Q: How does the starting antibody Fv sit on its target, a bacterial RNA-binding S4 domain-containing protein?

Target: MNFTIEGEWIELCQLLKACNLCESGGAAKTLIQGGLVLVDGSVEQRRRKKIYPGQTVLCKDICITTK

Starting design: VH: QVQLQESGPGLVKPSETLSLTCTVSGGSISSDDYTWGWIRQPPGKGLEWIGSIVGLEITFYNPSLKSRVTISVDTSKNQFSLKMNSMTAADTAVYYCARAKNGNDDDPEKNYGIPFDYWGQGTLVTVSS VL: QSALTQPPSVSGAPGQRVAISCTGSSANIGAGNYVHWYQQLPRTAPKLLIYGSSNRASGVPDRFSGSQSGTSASLVITGLQPEDEADYFCQSLDARLQAIVFGTGTKVTVL

Computed backbone of the complex, before any changes:
């Protein structure tokens, strides 16, 4: 799925919420900290990681392409 | 002190559905900073992860079992559950429930993934005609 | 099914050192994912022994240590004691499968 970033970047946990992967920030945090989220093919465990346009976020079966 | 206890039938007929419940005591399942999992062990063999629910919302399953497994949580009863369809003799095993705490906000180097720090005692499920 | 490979058994006399390898792939240990170790005494549930590759769980004696390098991890028991006779399992996350994977298990025998 595609996600348009309205600023320069979005925090990873906020991206997961904005894409409806998680309903709560706590669930998004726990998912990221568990090592279950990939950013550009690599595990990312920092919930406040800045995600820029042109990146790919993968979790479960959901692939988010930012622009 | 958190304790986990599995409950459910010890005997299941082939093709039937297994339903197990894990009851949590000495703590609350309502917090969204845990992973709750099901792991099984065939007699005399190793551990196989079945699936987990993360932050009370997101389920992950072993790809080899995914088509017949459902994990759910009931916060009002302080329980989480496993359903596994189409049981066969190969599914005979001790079934464990377990908990993991996934990380630390202030130090990403201390986000250690999913270490299961509390386990139930296990319940043997035999699949026999 | 992917599993982490462990030797089926290792043995040592009391006081000796034993090491248990846990060999994975670029999709799990080689991706930098942490390794956890569990001790399972006969007819009991597994117990967390080492987490985050090298951290001892509460109450675990100093003679247990863990490390990780490349696609592999290791559990070392020094000063082997009779009560250490148990099965030992490693665990990691496989990024390709998005799944938790356990090792094949190692029986430690104290001679």
């Amino acid at each position: 799925m595609n996600f348009t970033i309205e600023g320069e970047w979005i925090e990873l946990c906020q991206l997961l919420k904005a894409c409806n992967l998680c309903e709560s920030g706590g669930a998004a945090k726990t998912l990221i900290q568990g090592g279950l989220v990939l950013v550009d093919g690599s595990v990312e465990q920092r919930r406040r990681k800045k995600i820029y346009p042109g990146q790919t976020v993968l979790c479960k079966d959901i692939c988010i392409t930012t622009k | 002190q958190v304790q986990l206890q599995e409950s459910g039938p010890g005997l299941v007929k082939p093709s039937e559905t297994l339903s197990l419940t894990c009851t949590v005591s000495g703590g609350s399942i309502s917090s969204d900073d845990y992973t709750w999992g099901w792991i099984r062990q065939p007699p005399g063999k190793g551990l196989e992860w079945i699936g987990s629910i993360v932050g009370l919302e997101i389920t992950f399953y072993n790809p080899s079992l995914k088509s017949r497994v459902t994990i759910s949580v009931d916060t009002s009863k302080n329980q989480f559950s496993l359903k596994m369809n189409s049981m066969t003799a190969a599914d005979t095993a001790v079934y464990y429930c377990a908990r993991a705490k996934n990380g630390n906000d202030d130090d990403p180097e201390k986000n250690y993934g999913i270490p299961f720090d509390y386990w139930g005692q296990g319940t043997l499920v035999t699949v026999s005609s | 099914q992917s599993a982490l490979t462990q030797p089926p058994s290792v043995s040592g006399a009391p006081g000796q050192r034993v090491a248990i390898s846990c060999t994975g792939s670029s999709a799990n240990i080689g991706a930098g994912n942490y390794v956890h170790w569990y001790q399972q005494l006969p007819r009991t549930a597994p117990k967390l022994l080492i987490y985050g590759s090298s951290n001892r769980a509460s109450g675990v004696p100093d003679r247990f240590s863990g490390s990780q390098s490349g696609t592999s991890a290791s559990l070392v028991i020094t000063g082997l004691q009779p009560e250490d006779e148990a099965d030992y399992f490693c665990q990691s996350l496989d990024a390709r499968l998005q799944a938790i994977v356990f090792g094949t298990g190692t029986k430690v025998t104290v001679l």

A: All structures and binding effects here are computed, not measured. Numbering runs sequentially along each chain, with HC and LC marking the antibody's heavy and light chains.

HC Val54, Ile58, Phe60 and Ile114, with LC Leu93, cover a hydrophobic patch around target Leu31 and Leu36. Hydrogen bonds surround it, including HC Glu57 to target Glu23 and Ser24, HC Thr59 to target Lys60, and HC Asn111 to target Gln45.

Q: What does HC p.Ile114Asp + LC p.Asn33Val do?

A: It is predicted to impair binding. HC Ile114 rests against target Gly34 and Leu36, whereas aspartate only grazes that glycine. LC Val33 makes closer contact with target Val43 than asparagine does. A charge beside the hydrophobic patch is the likely cost, though the mutations are not separated.

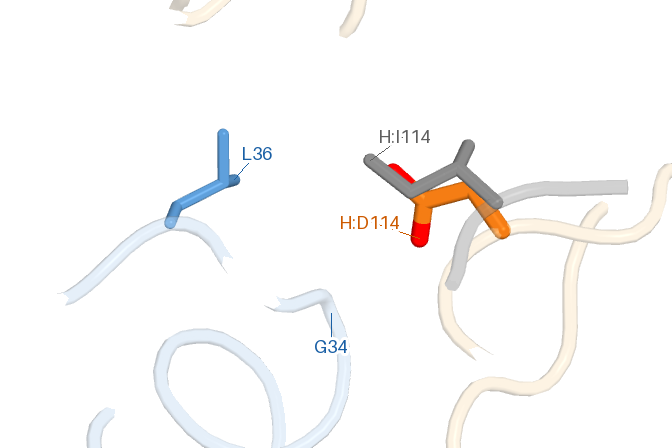
HC p.Ile114Asp near target Gly34 and Leu36, with the old side chain gray, the new one orange and target residues blue. Each close-up shows one of several predicted models, with close polar atoms joined by dashes; some don't hold up in repeat predictions, and the text doesn't count them.

Q: And HC p.Thr59Trp + LC p.Asn33Val?

A: The modelled interaction gets far weaker. LC Val33 again meets target Val43, but HC residue 59 loses its backbone hydrogen bond to target Lys60. The pose shifts, and the salt bridge from HC Lys66 to target Asp61 breaks. Tryptophan's bulk may be dislodging this edge.

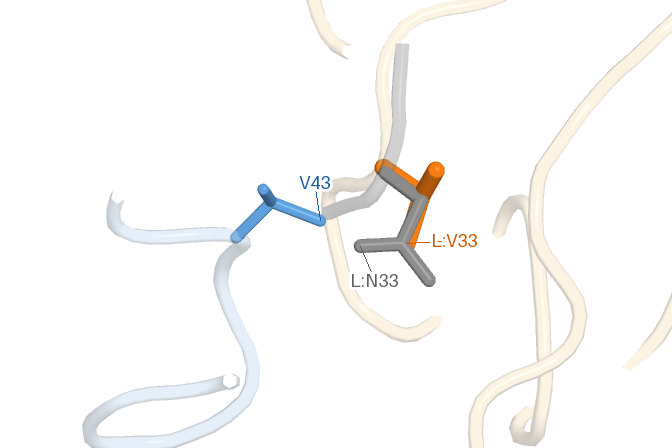
LC p.Asn33Val near target Val43, with the old binder laid onto the new pose.

Q: How about HC p.Phe60Asn + HC p.Gly113Leu?

A: The predicted effect is negative. HC Phe60 spans target Leu31, Leu36 and Lys60, while the smaller, polar asparagine reaches only Leu36. HC Leu113 gives up glycine's faint contacts with target Gln33 and Gly34. Either loss could contribute.

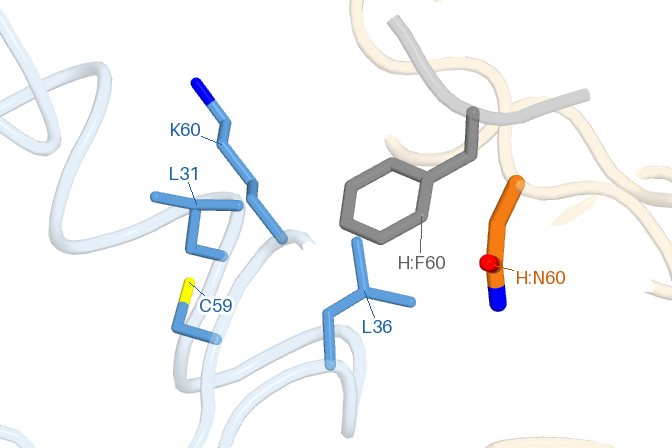
HC p.Phe60Asn with target Leu31, Leu36, Cys59 and Lys60.

Q: What comes of HC p.Asn102Ser + LC p.Tyr34Asn?

A: This mutant is predicted to improve binding and becomes the working design. HC Ser102 stays against target Gln33 but lacks asparagine's hydrogen bond to the target Thr30 backbone. LC residue 34 skims target Gln45 either way. HC Asp32 gains a hydrogen bond to target Ser24, while HC Asp105 loses its salt bridge to target Arg47. These contacts do not clearly explain the gain.

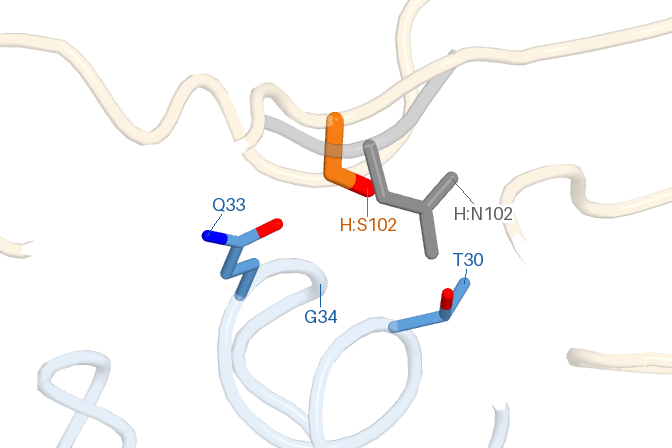
HC p.Asn102Ser with target Thr30, Gln33 and Gly34.

Q: On that background, what does HC p.Phe60Trp do?

A: Its predicted effect is strongly negative. Tryptophan meets the same target Leu31, Leu36 and Lys60, but LC Gln98 loses a hydrogen bond to the target Leu36 backbone. With the asparagine mutant, this suggests a site fitted closely to phenylalanine.

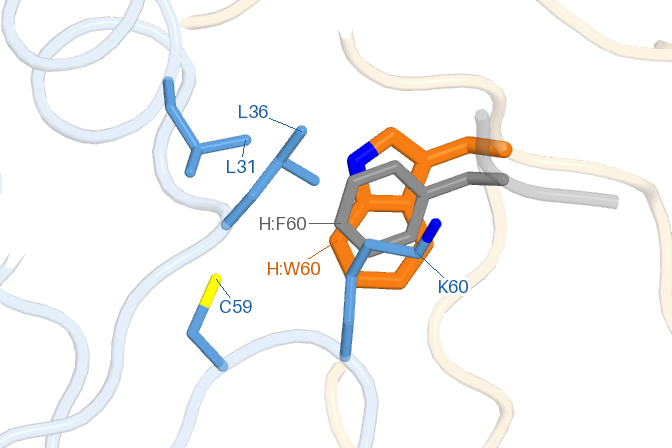
HC p.Phe60Trp with target Leu31, Leu36, Cys59 and Lys60.

Q: And HC p.Pro108Ile?

A: Predicted binding is essentially unchanged, so proline stays. In the working design it has no lasting target contact, while isoleucine lies against target Arg47 and Arg48. Hydrophobic contact with these charged residues may be worth little.

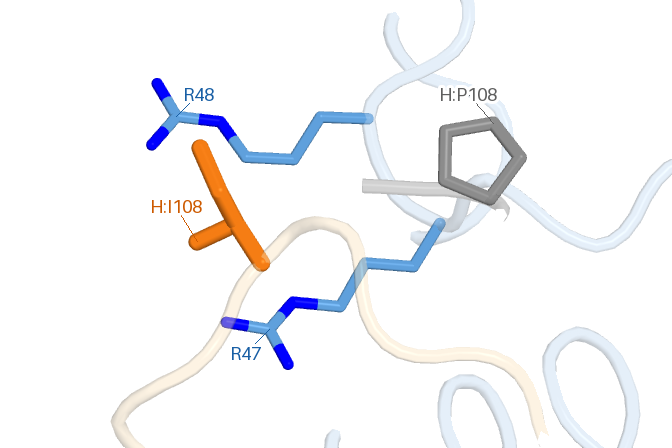
HC p.Pro108Ile near target Arg47 and Arg48, with the old binder laid onto the new pose.

Q: What about HC p.Gly103Pro + HC p.Tyr112Leu?

A: The pair is predicted to impair binding severely. Both positions lose only a glancing contact with target Gln33, too little to explain the drop. Proline's rigidity or the missing aromatic ring might alter the shape of CDR-H3.

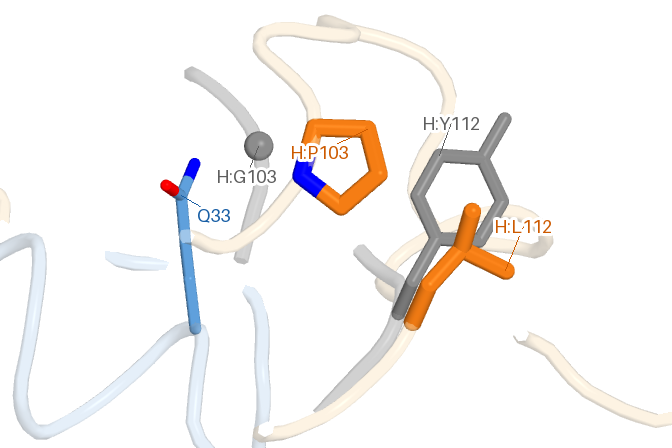
HC p.Gly103Pro + HC p.Tyr112Leu with target Gln33.

Q: How does HC p.Asp105Asn + HC p.Ile114Gln fare?

A: The modelled interaction gets weaker. HC residue 105 has no stable target contact before or after. HC Gln114 only brushes target Gly34 and Leu36, where isoleucine sits snugly, and LC Leu93 also leaves that leucine. As with aspartate, a polar replacement seems poorly suited here.

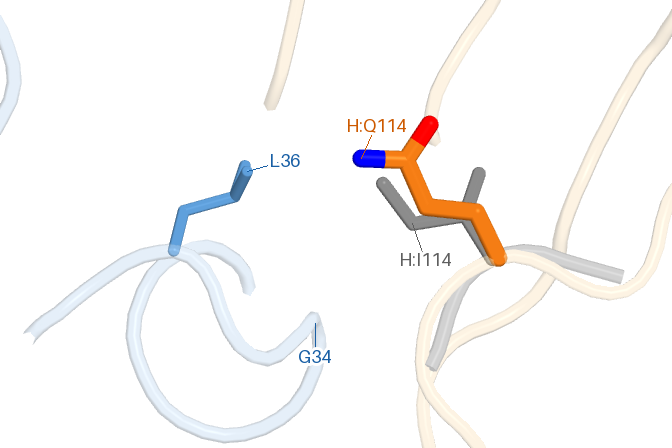
HC p.Ile114Gln with target Gly34 and Leu36.

Q: And LC p.Ala31Phe?

A: The predicted effect is positive, and the mutation joins the working design. Alanine makes no sustained contact, while phenylalanine reaches target Leu38 and Val43, plausibly extending the buried hydrophobic surface. Elsewhere, HC Asp105 gains a salt bridge to target Lys29.

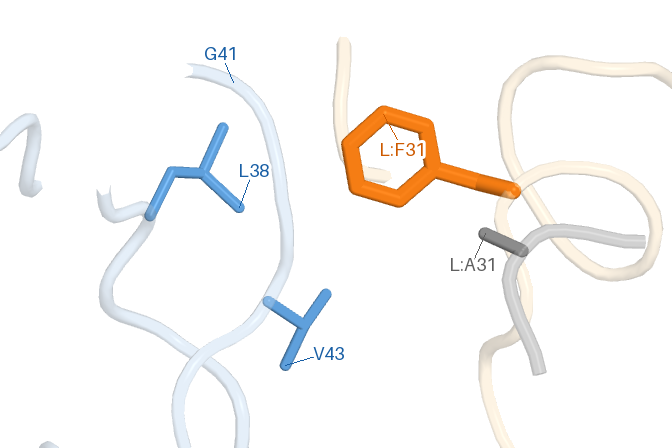
LC p.Ala31Phe with target Leu38, Gly41 and Val43.

Q: What does HC p.Pro108Ser do?

A: The predicted effect is about neutral, and proline is kept. Serine loses proline's faint contact with target Arg46. HC Asp107 gains salt bridges to target Arg47 and Arg48 as HC Asp105 loses its own to target Lys29, perhaps an even trade.

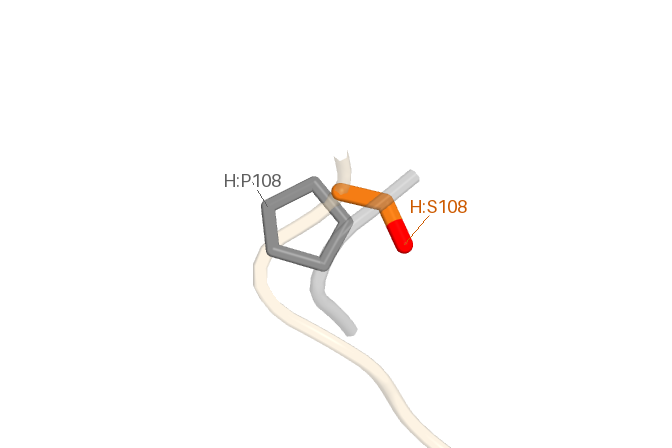
HC p.Pro108Ser, with no target residue close enough to be drawn.

Q: How about HC p.Glu57Lys?

A: It is predicted to impair binding. Despite the like charge of target Glu23, HC Glu57 hydrogen-bonds to the backbone of target Glu23 and Ser24 and to the serine side chain. Lysine forms a salt bridge with that glutamate but forfeits the hydrogen bonds, which apparently matter more. Backbone NH groups need an acceptor, and lysine's side chain offers none.

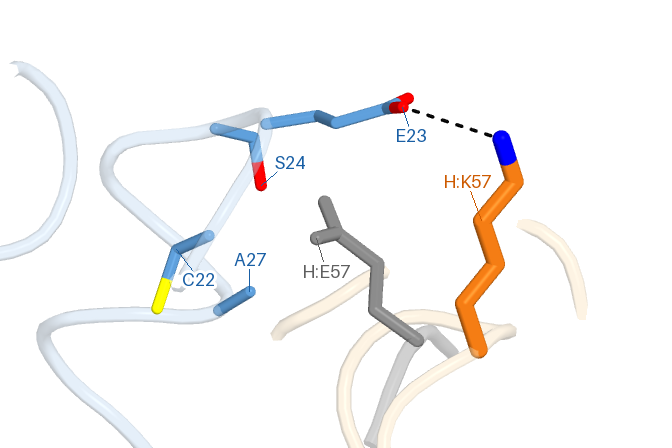
HC p.Glu57Lys with target Cys22, Glu23, Ser24 and Ala27.

Q: And HC p.Ser102Arg + HC p.Gly103Asn?

A: The modelled interaction becomes much weaker. HC Ser102 meets only target Gln33; arginine hydrogen-bonds to it and also reaches target Lys29 and Thr30. HC residue 103 still grazes target Gln33, and HC Asp105 loses its salt bridge to target Lys29. A positive charge beside that lysine could be costly, as could replacing glycine.

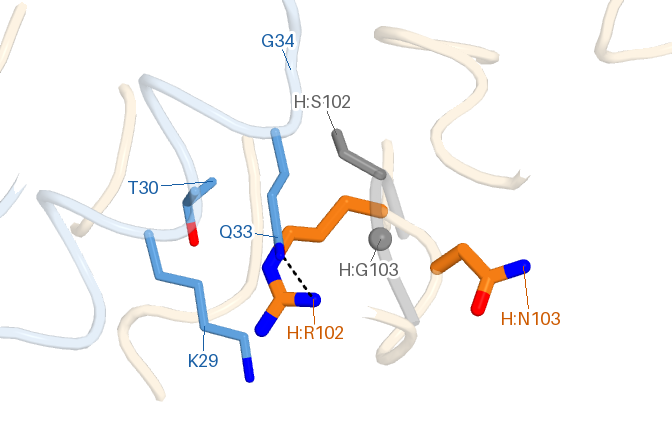
HC p.Ser102Arg + HC p.Gly103Asn with target Lys29, Thr30, Gln33 and Gly34.

Q: What comes of HC p.Val54Leu + HC p.Ile58Leu?

A: The predicted effect is large and negative. HC Leu54 adds target Leu36 to valine's contacts, and HC residue 58 moves from target Cys22 to Ala27 and Leu31. Meanwhile HC Phe60 loses target Leu31 and Lys60. The differently branched side chains may crowd out the ring.

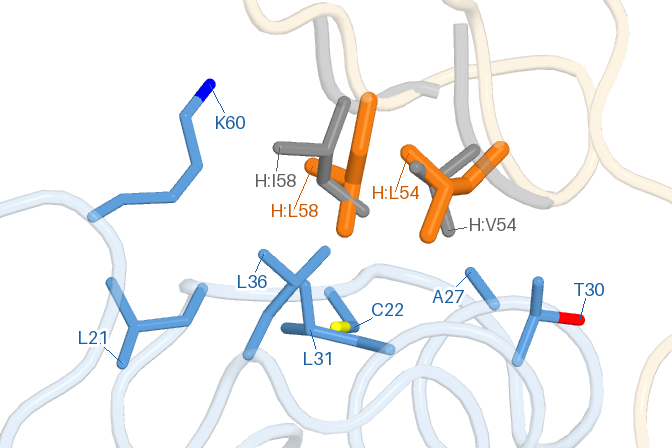
HC p.Val54Leu + HC p.Ile58Leu with target residues including Cys22, Ala27, Leu31 and Leu36.

Q: What about HC p.Gly55Gln?

A: It is predicted to impair binding greatly. Glycine lies just within reach of target Ala27 and Thr30. The mutant cannot be placed reliably, so its contacts offer no explanation.

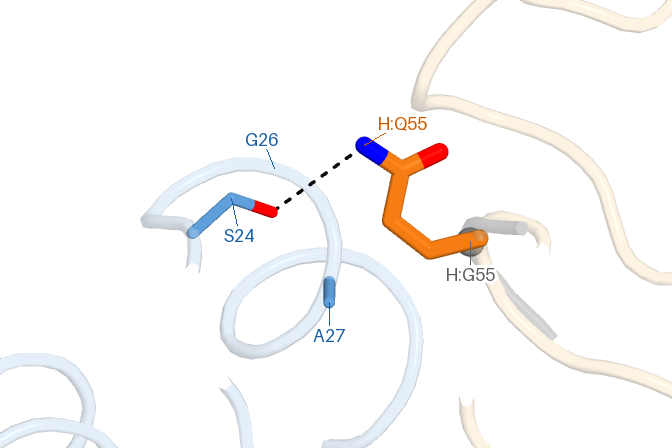
HC p.Gly55Gln with target Ser24, Gly26 and Ala27.

Q: And HC p.Gly55Thr?

A: The modelled interaction is again far weaker. Threonine presses against target Ala27 and Thr30, which glycine only skims, while HC Asp32 loses its hydrogen bond to target Ser24. There may be too little room for a side chain against this helix.

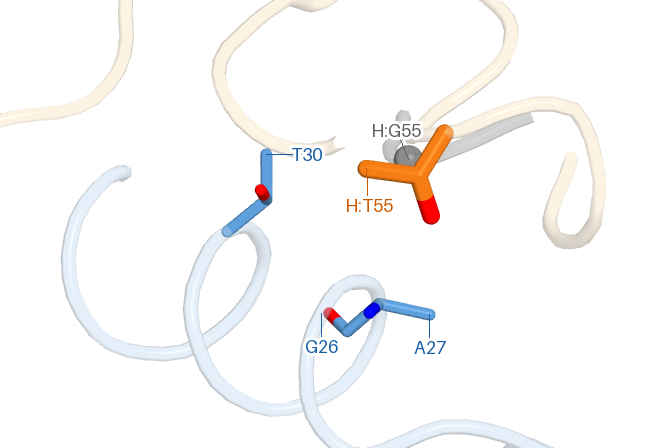
HC p.Gly55Thr with target Gly26, Ala27 and Thr30.

Q: How does HC p.Gly55Leu + LC p.Leu93Ile fare?

A: The predicted effect is strongly negative. LC residue 93 keeps its contact with target Leu36. HC Leu55 meets target Gly26 and Ala27, while HC Asp32 loses target Ser24 and Gly26, and HC Val54 loses target Leu31. This fits crowding at the helix, although the LC mutation may contribute.

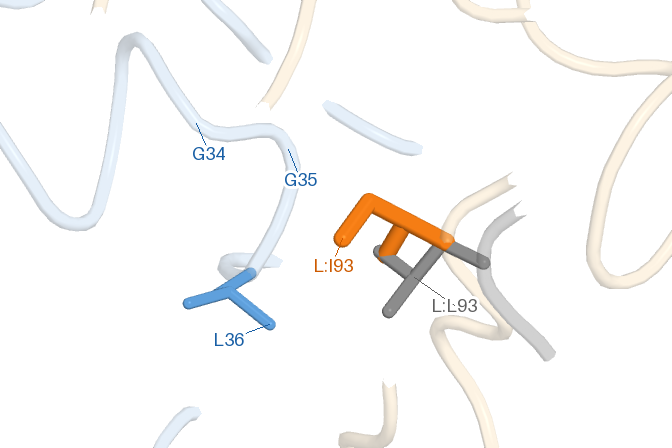
LC p.Leu93Ile with target Gly34, Gly35 and Leu36.

Q: What does LC p.Ala95Ser + LC p.Leu97Thr do?

A: The modelled interaction gets stronger, and both mutations enter the working design. Neither original residue holds a target contact; serine just reaches target Val43, and threonine stays clear. LC Gln98 trades packing against target Lys60 for a hydrogen bond to the target Leu36 backbone. The benefit may be indirect and cannot be assigned to either mutation.

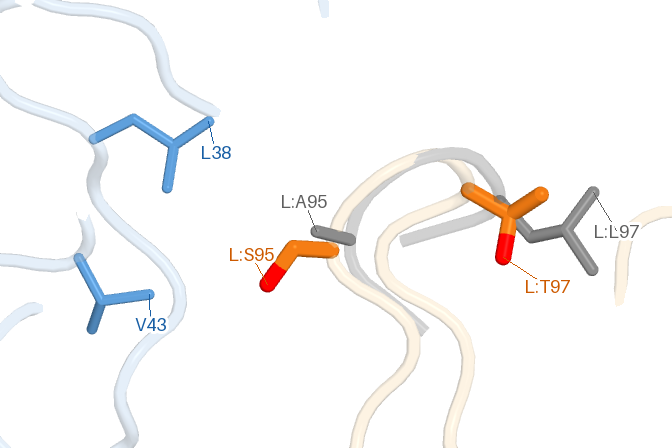
LC p.Ala95Ser + LC p.Leu97Thr with target Leu38 and Val43.

Q: Which design is best overall?

A: The one carrying HC p.Asn102Ser + LC p.Ala31Phe + LC p.Tyr34Asn + LC p.Ala95Ser + LC p.Leu97Thr. Its predicted binding is far better than the starting design's, and its interface is modelled with confidence.

Final design: VH: QVQLQESGPGLVKPSETLSLTCTVSGGSISSDDYTWGWIRQPPGKGLEWIGSIVGLEITFYNPSLKSRVTISVDTSKNQFSLKMNSMTAADTAVYYCARAKSGNDDDPEKNYGIPFDYWGQGTLVTVSS VL: QSALTQPPSVSGAPGQRVAISCTGSSANIGFGNNVHWYQQLPRTAPKLLIYGSSNRASGVPDRFSGSQSGTSASLVITGLQPEDEADYFCQSLDSRTQAIVFGTGTKVTVL

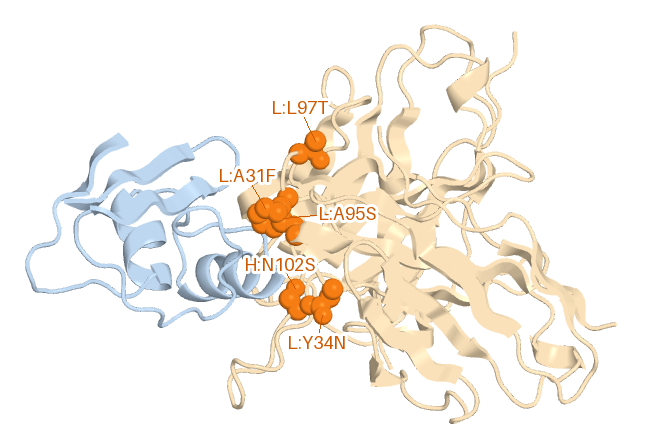
The final complex, with the target pale blue, the binder pale orange and side chains that differ from the start as orange spheres.

Q: What does this target want from a binder?

A: The predictions favor closely fitted hydrophobic side chains around target Leu31 and Leu36: HC Val54, Ile58, Phe60 and Ile114, with LC Leu93. An aromatic ring at LC position 31 extends that cover to target Leu38 and Val43. Around it, they favor a hydrogen-bond acceptor at HC position 57, glycine at HC position 55 and probably 103, and intact backbone bonds from HC Thr59 and Asn111. Small polar residues are favored at HC 102 with LC 34, and at LC 95 with LC 97, though the evidence comes only in pairs.

They argue against enlarging or reshaping the hydrophobic core, making it polar, or giving up the HC Glu57 hydrogen bonds for a salt bridge.